# Minibinder variants against a bacterial winged helix-turn-helix transcriptional regulator

Target sequence: MGAVARVDRVFDALGDPGRRALVATVAARGSATATELAAELPVTRQAVAKQLGVLMDAGLLQPTRVGRETRYRVTPEPFDDAAAWLVEMGARWDERLAALGRSLTRARASTSSVGVLQHRRTRGKPARPDDGAASGA

Starting binder sequence: SRIIREAERFEREALRSRARFQVALENALRALREARRHPGSGEAMLDLTPRLGEAIEAGARLEALEPALHRHIRDLDEEAS

Here is the predicted structure of the unmutated complex.
Amino acid sequence: MGAVARVDRVFDALGDPGRRALVATVAARGSATATELAAELPVTRQAVAKQLGVLMDAGLLQPTRVGRETRYRVTPEPFDDAAAWLVEMGARWDERLAALGRSLTRARASTSSVGVLQHRRTRGKPARPDDGAASGA
Amino acid sequence: SRIIREAERFEREALRSRARFQVALENALRALREARRHPGSGEAMLDLTPRLGEAIEAGARLEALEPALHRHIRDLDEEAS
């Protein structure tokens, strides 16, 4: 499973305010069970369980069995992966902007030369297409 | 020429967008370092989440400029031919 697919799931999972609140609550407690989260939030245990599933699929939470209960902790690795992907995107854009700059430089140089030549050649043009004797100036 | 003036305008816009993205990314990286220094800190995670979201959003705005970038490069290269 590639870093791009993992990052996409992180972006999607954190797009929902309720899931962001859930992640923050788990982080603030260090770990939490679904029952503890349902007690803190105005949602049913079933709704909490669904949101935990989405967050686990994105890799943002990791379950640990403690006795007969499951406790969830925030996993920092997907945050690192998302940040690394964004750093790489910045580097790609630096390359793209450098390419645009080079194309601008070439076009400016070419248009300056062509403009001078066209001005010299077309100055006398109330344009006789069949004559072509329009002189610059 | 119009092609050059339009590409210059786009370059300024793209550079501004890139700079805004960099600021948001630096904020997210700073928050990430703080979260690593304080494992299990709810306060650090509360800060990291919105900062990363802001960087993601700024990155999406920057990425949206890609089609126009390629178009301007193509037009400029044809002008220089």

Every structure and binding outcome described here came from prediction, and none from measurement.

1. L25I, in the binder's first helix, was predicted to be neutral relative to the starting design, which served as the reference. Isoleucine lay against target L86 and V87 as leucine had, suggesting that this hydrophobic patch accepted either shape.

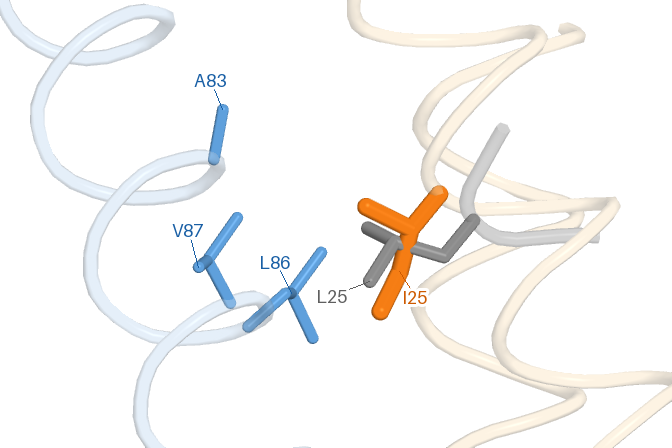
Binder L25I beside target A83, L86 and V87, with the old side chain in gray, the new one in orange and target residues in blue. These views use one predicted model apiece and draw its polar contacts as dashes; the text counts only contacts that most of the models share.

2. E11W with F21T left computed binding about level. Tryptophan kept the glutamate's contacts with target L100 and L104, reached G101 and hydrogen-bonded to the L97 backbone. Further along the first helix, threonine only grazed target M89, whereas phenylalanine had covered L86, M89 and G90. A gain at one site may have offset a loss at the other.

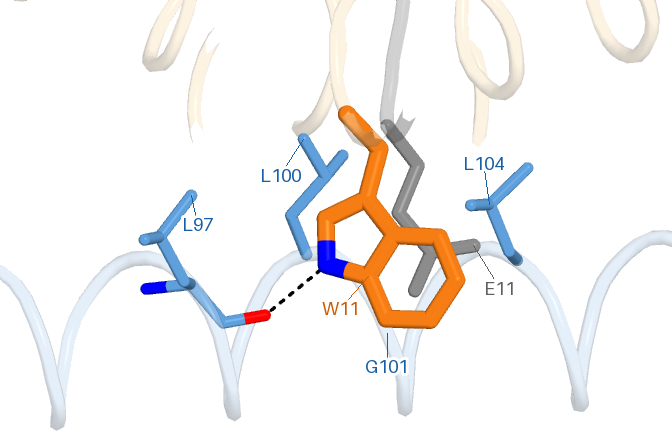
Binder E11W with target L97, L100, G101 and L104.

3. L69Q, in the second helix, was predicted to be neutral. Leucine had touched target W93, R96 and L100. Glutamine retained the first two and formed a hydrogen bond to the target's R96 backbone, which perhaps compensated for the lost hydrophobic contact.

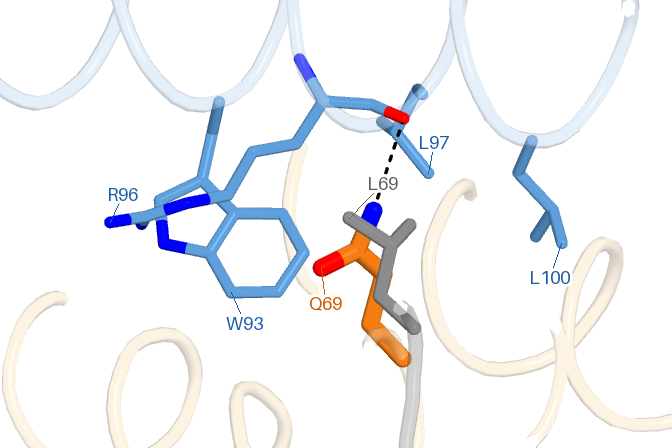
Binder L69Q with target W93, R96, L97 and L100.

4. G40S with L69D made no appreciable difference to computed binding. The loop glycine had only brushed target A27, and serine found no lasting partner. Aspartate kept target W93 but gave up R96 and L100. Together with the glutamine variant, this suggested that binder position 69 did not require leucine.

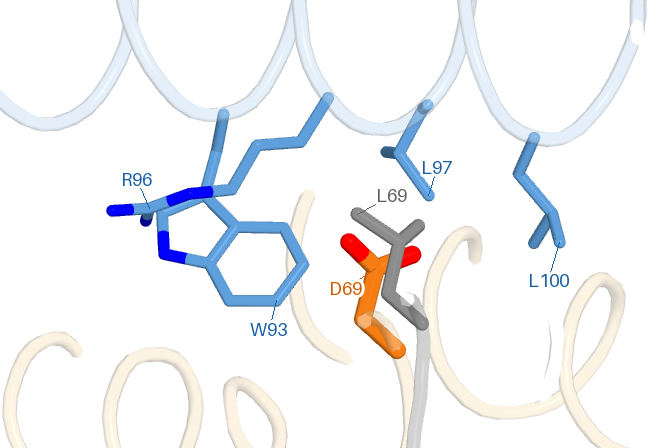
Binder L69D with target W93, R96, L97 and L100.

5. D77Q was predicted to be neutral. Near the end of the second helix, aspartate had made a hydrogen bond to target S103 and a salt bridge to target R106, while glutamine scarcely reached S103. These polar links may have been worth little in competition with water, or new contacts elsewhere, including a salt bridge from binder E57 to target R20, may have covered their loss.

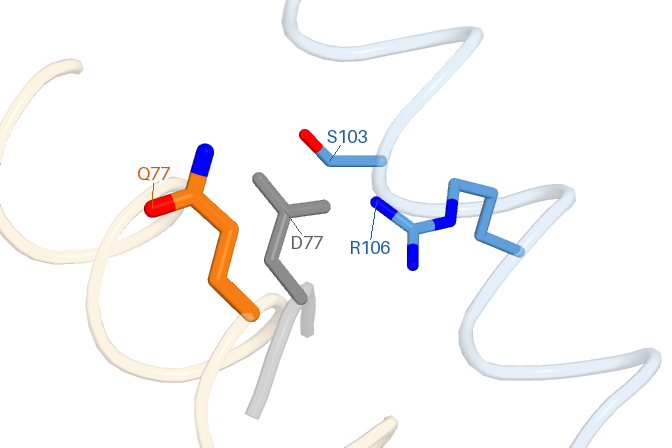
Binder D77Q beside target S103 and R106.

6. With I4T, computed binding stayed much the same. Isoleucine, near the binder's N terminus, had rested against target A107 and R108. The smaller, more polar threonine only skimmed these and target L104, so close packing at this end appeared dispensable.

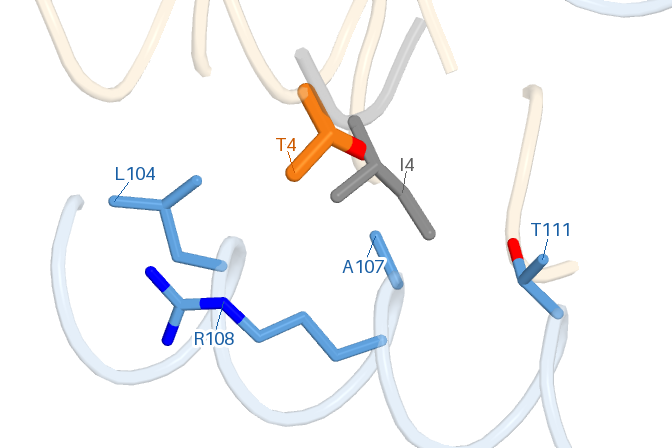
Binder I4T with target L104, A107, R108 and T111.

7. E11P with I56G made computed binding go up, and this variant became the reference. In the first helix, proline kept target L100 but lost L104. In the second, glycine barely met target F11 and L86, where isoleucine had packed against F11. New contacts appeared elsewhere, joining binder L29, P50 and L52 to target V87, R20 and F11, respectively. Proline and glycine usually destabilize helices, and their own contacts did not explain the gain. They may have let the helices settle differently, but neither substitution was tested alone.

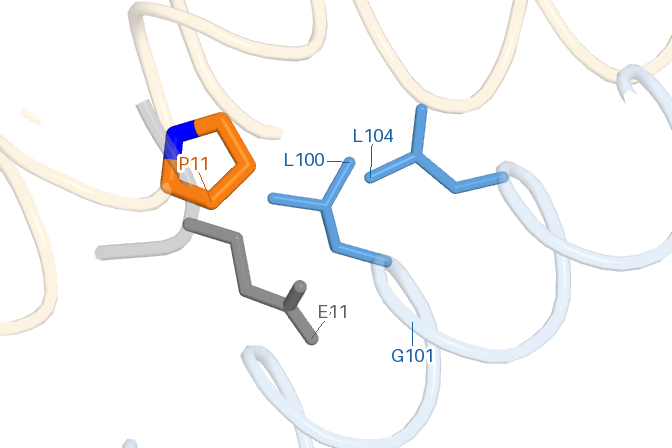
Binder E11P with target L100, G101 and L104.

8. I4R was predicted to be neutral against the new reference. Arginine replaced a hydrophobic side chain with a positive charge close to target R108. Any repulsion apparently cost little, perhaps because long side chains near a helix end can turn toward solvent.

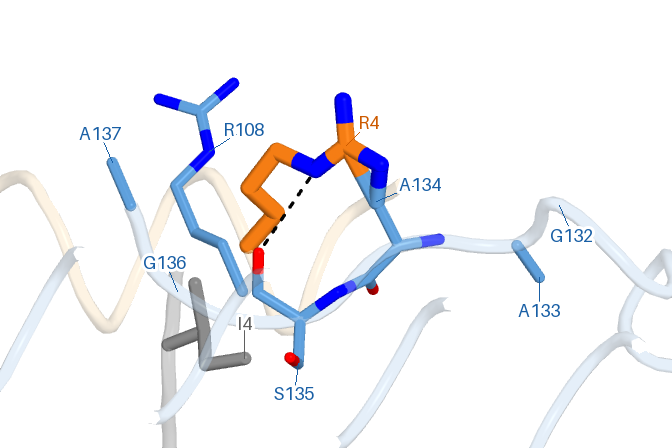
Binder I4R with target R108 and the stretch from G132 to A137.

9. L62W made computed binding go down. Leucine in the second helix had leaned on target W93, and tryptophan extended to G90 as well. Meanwhile, binder R18 lost its hydrogen bond to the target's G90 backbone and its packing against G90 and L97. The larger ring probably displaced this arginine, costing more than it added.

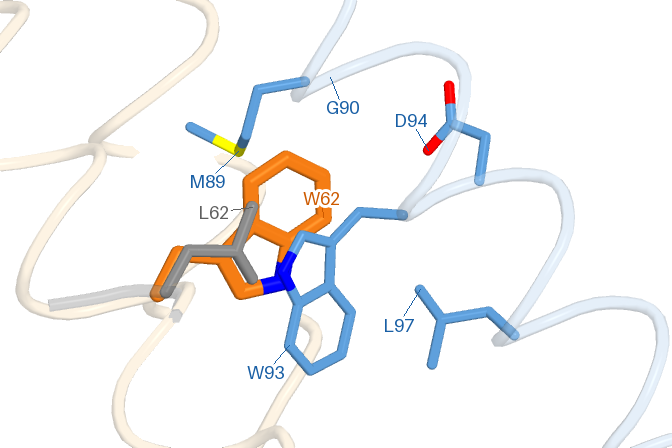
Binder L62W with target M89, G90, W93, D94 and L97.

10. E63R with E79Q, both in the second helix, was predicted to be neutral. Binder E63 had formed a hydrogen bond to target W93 and a salt bridge to R96. Arginine instead paired with target D8 and touched W85, while keeping the M89 contact. Having target partners of both charges within reach may have made the reversal tolerable. Binder position 79 made only glancing contacts near target S110 and T111 with either side chain.

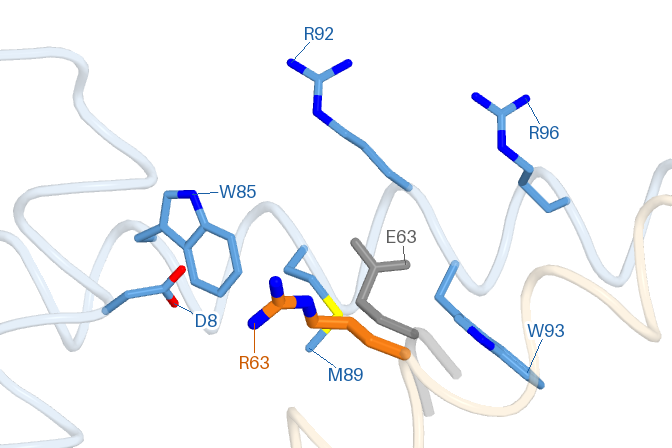
Binder E63R with target D8, W85, M89, R92, W93 and R96.

11. L52W was predicted to be strongly deleterious. Leucine in the second helix had nestled among target F11, L14, F79 and A83. Tryptophan lost target L14 and reached A82 and L86, while binder R18, L29 and T49 lost their respective contacts with target L97, V87 and L14. The ring was probably too large for this hydrophobic pocket and disturbed the fit of both helices.

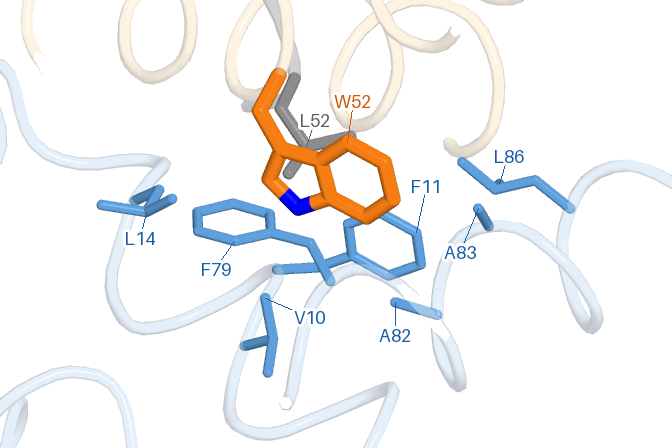
Binder L52W among target F11, L14, F79, A82, A83 and L86.

12. F21A left computed binding essentially unchanged. Phenylalanine had lain against target L86 and M89, whereas alanine made no persistent contact. Binder L62 picked up target M89, possibly as partial compensation. As in the variant containing F21T, the aromatic ring appeared unnecessary.

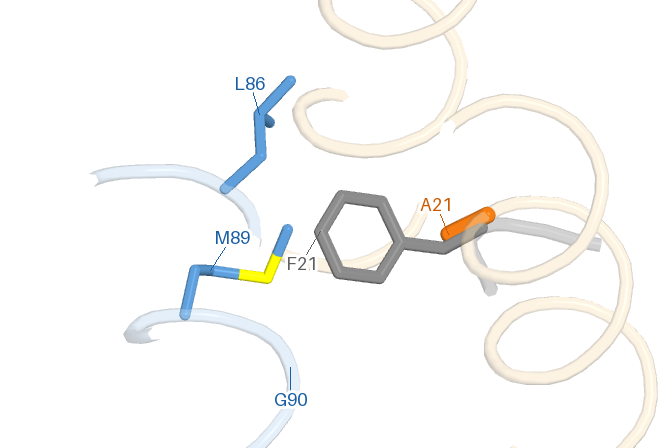
Binder F21A with target L86, M89 and G90.

13. P50T was predicted to be beneficial and joined E11P and I56G in the reference. Proline had simply rested against target R20, whereas threonine hydrogen-bonded to it. Binder L46 also gained contact with that arginine, although binder L52 lost target A83. The hydroxyl plausibly suited the charged partner, and removing a proline may also have steadied the second helix.

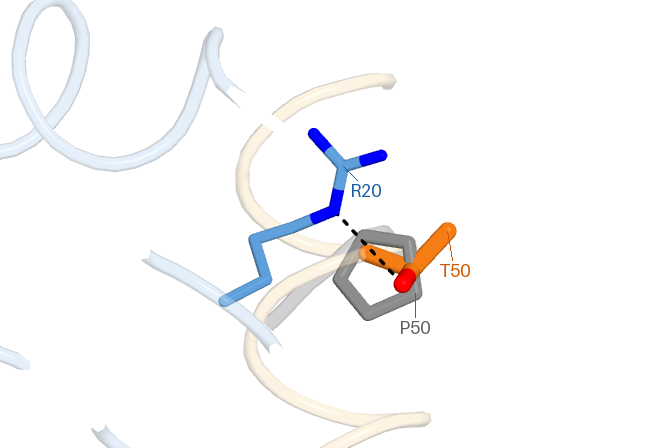
Binder P50T beside target R20.

14. L32Y with E66W produced no clear change in computed binding. In the first helix, leucine had hardly reached target F79, D80 and A83, while tyrosine packed against them and hydrogen-bonded to D80. In the second, tryptophan kept the glutamate's contact with target W93 and added R96. Binder F10 and L65 lost target L100 and W93, respectively, which may have cancelled these gains.

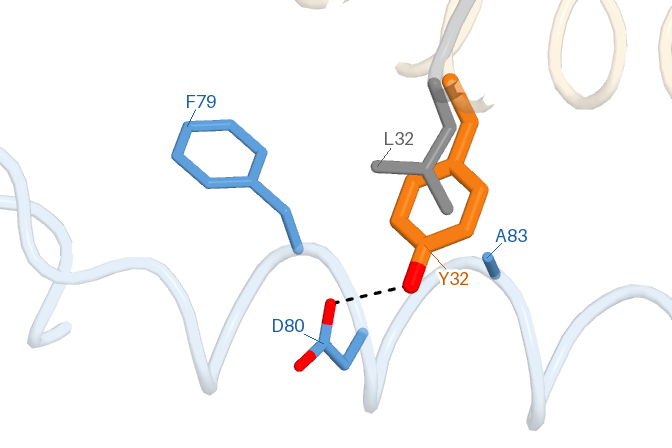
Binder L32Y with target F79, D80 and A83.

15. M45W with E66R was predicted to be neutral. Early in the second helix, tryptophan retained methionine's contacts with target A24, A27 and F79, and traded V23 for V74 and P76. Arginine stayed on target W93 and added packing against R96, though with like charges close together. There seemed to be room for both side chains, without net benefit from the pair.

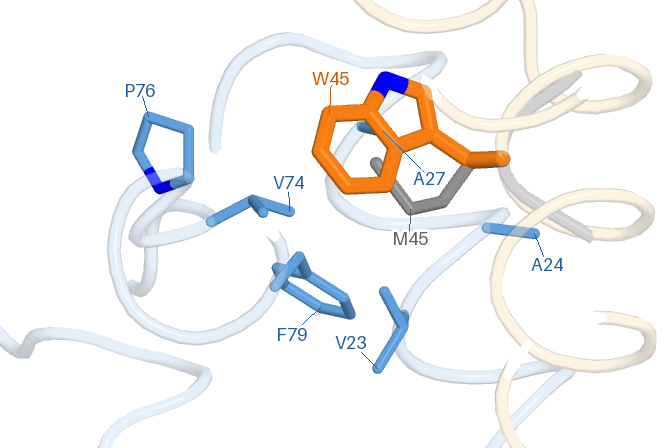
Binder M45W with target V23, A24, A27, V74, P76 and F79.

16. With L52K and E63W, computed binding went down sharply. Lysine kept target F79 and A82 and hydrogen-bonded to the F79 backbone, but lost leucine's contacts with F11 and L14. Tryptophan lay against target M89, R92 and W93, without the glutamate's hydrogen bond to W93 or salt bridge to R96. Binder R18 also lost its hydrogen bond to target G90. A charge in the hydrophobic pocket was a likely cause, although the two substitutions were not separated.

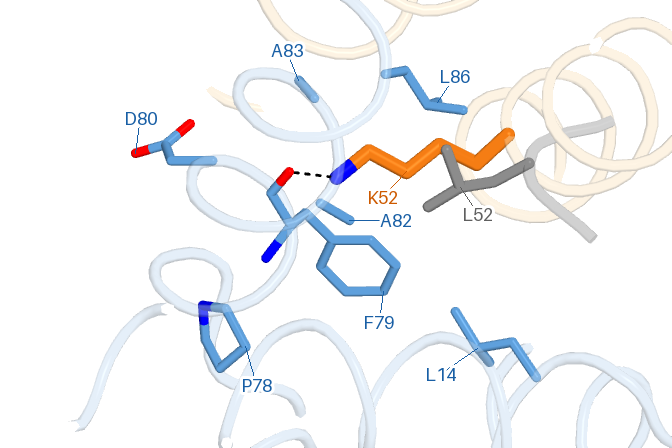
Binder L52K with target L14, F79, D80, A82, A83 and L86.

17. L46R was predicted to be neutral. Leucine in the second helix had contacted target R20 and A24, while arginine contacted A21 and A24. Its long aliphatic stem may have stood in for leucine against these small side chains.

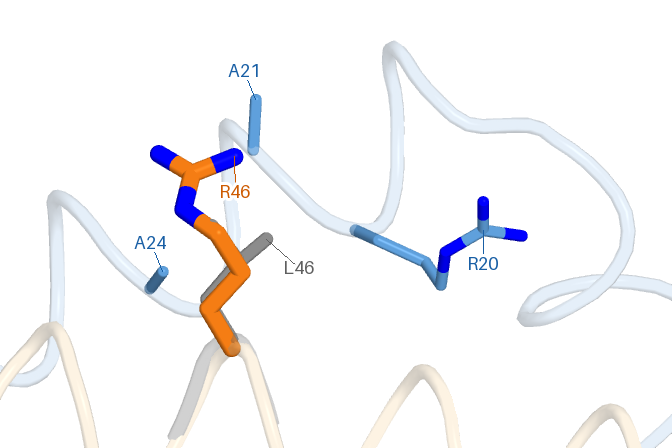
Binder L46R with target R20, A21 and A24.

The best design overall was variant 13, which carried E11P, P50T and I56G. Its computed binding was far above that of the starting design.

Final binder sequence: SRIIREAERFPREALRSRARFQVALENALRALREARRHPGSGEAMLDLTTRLGEAGEAGARLEALEPALHRHIRDLDEEAS

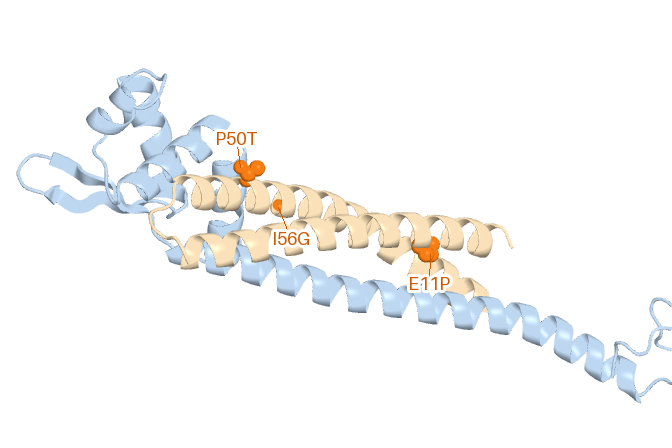
The final complex, with the target in pale blue, the binder in pale orange and side chains that differ from the start as orange spheres.

The predictions favored two binder helices presenting moderately sized hydrophobic side chains to the target's helices. The clearest preferences were for leucine at binder position 52, against target F11, L14, F79 and A82, and at binder position 62, against target W93. Binder L25, M45, I73 and L76 extended this hydrophobic face. Among polar contacts, the predictions favored threonine over proline at binder position 50, where it hydrogen-bonded to target R20. Binder R18, which linked to target G90, D94 and L97, was never substituted, but lost contacts in every deleterious variant and also in a neutral one. Binder P11 and G56 were supported only as a pair.

Binder positions 4, 21, 25, 46, 69 and 77 accepted the replacements tried with little predicted effect, and added contacts did not reliably raise computed binding. The predictions favored avoiding the bulk of tryptophan at binder positions 52 and 62 and, less certainly, a charged side chain at position 52.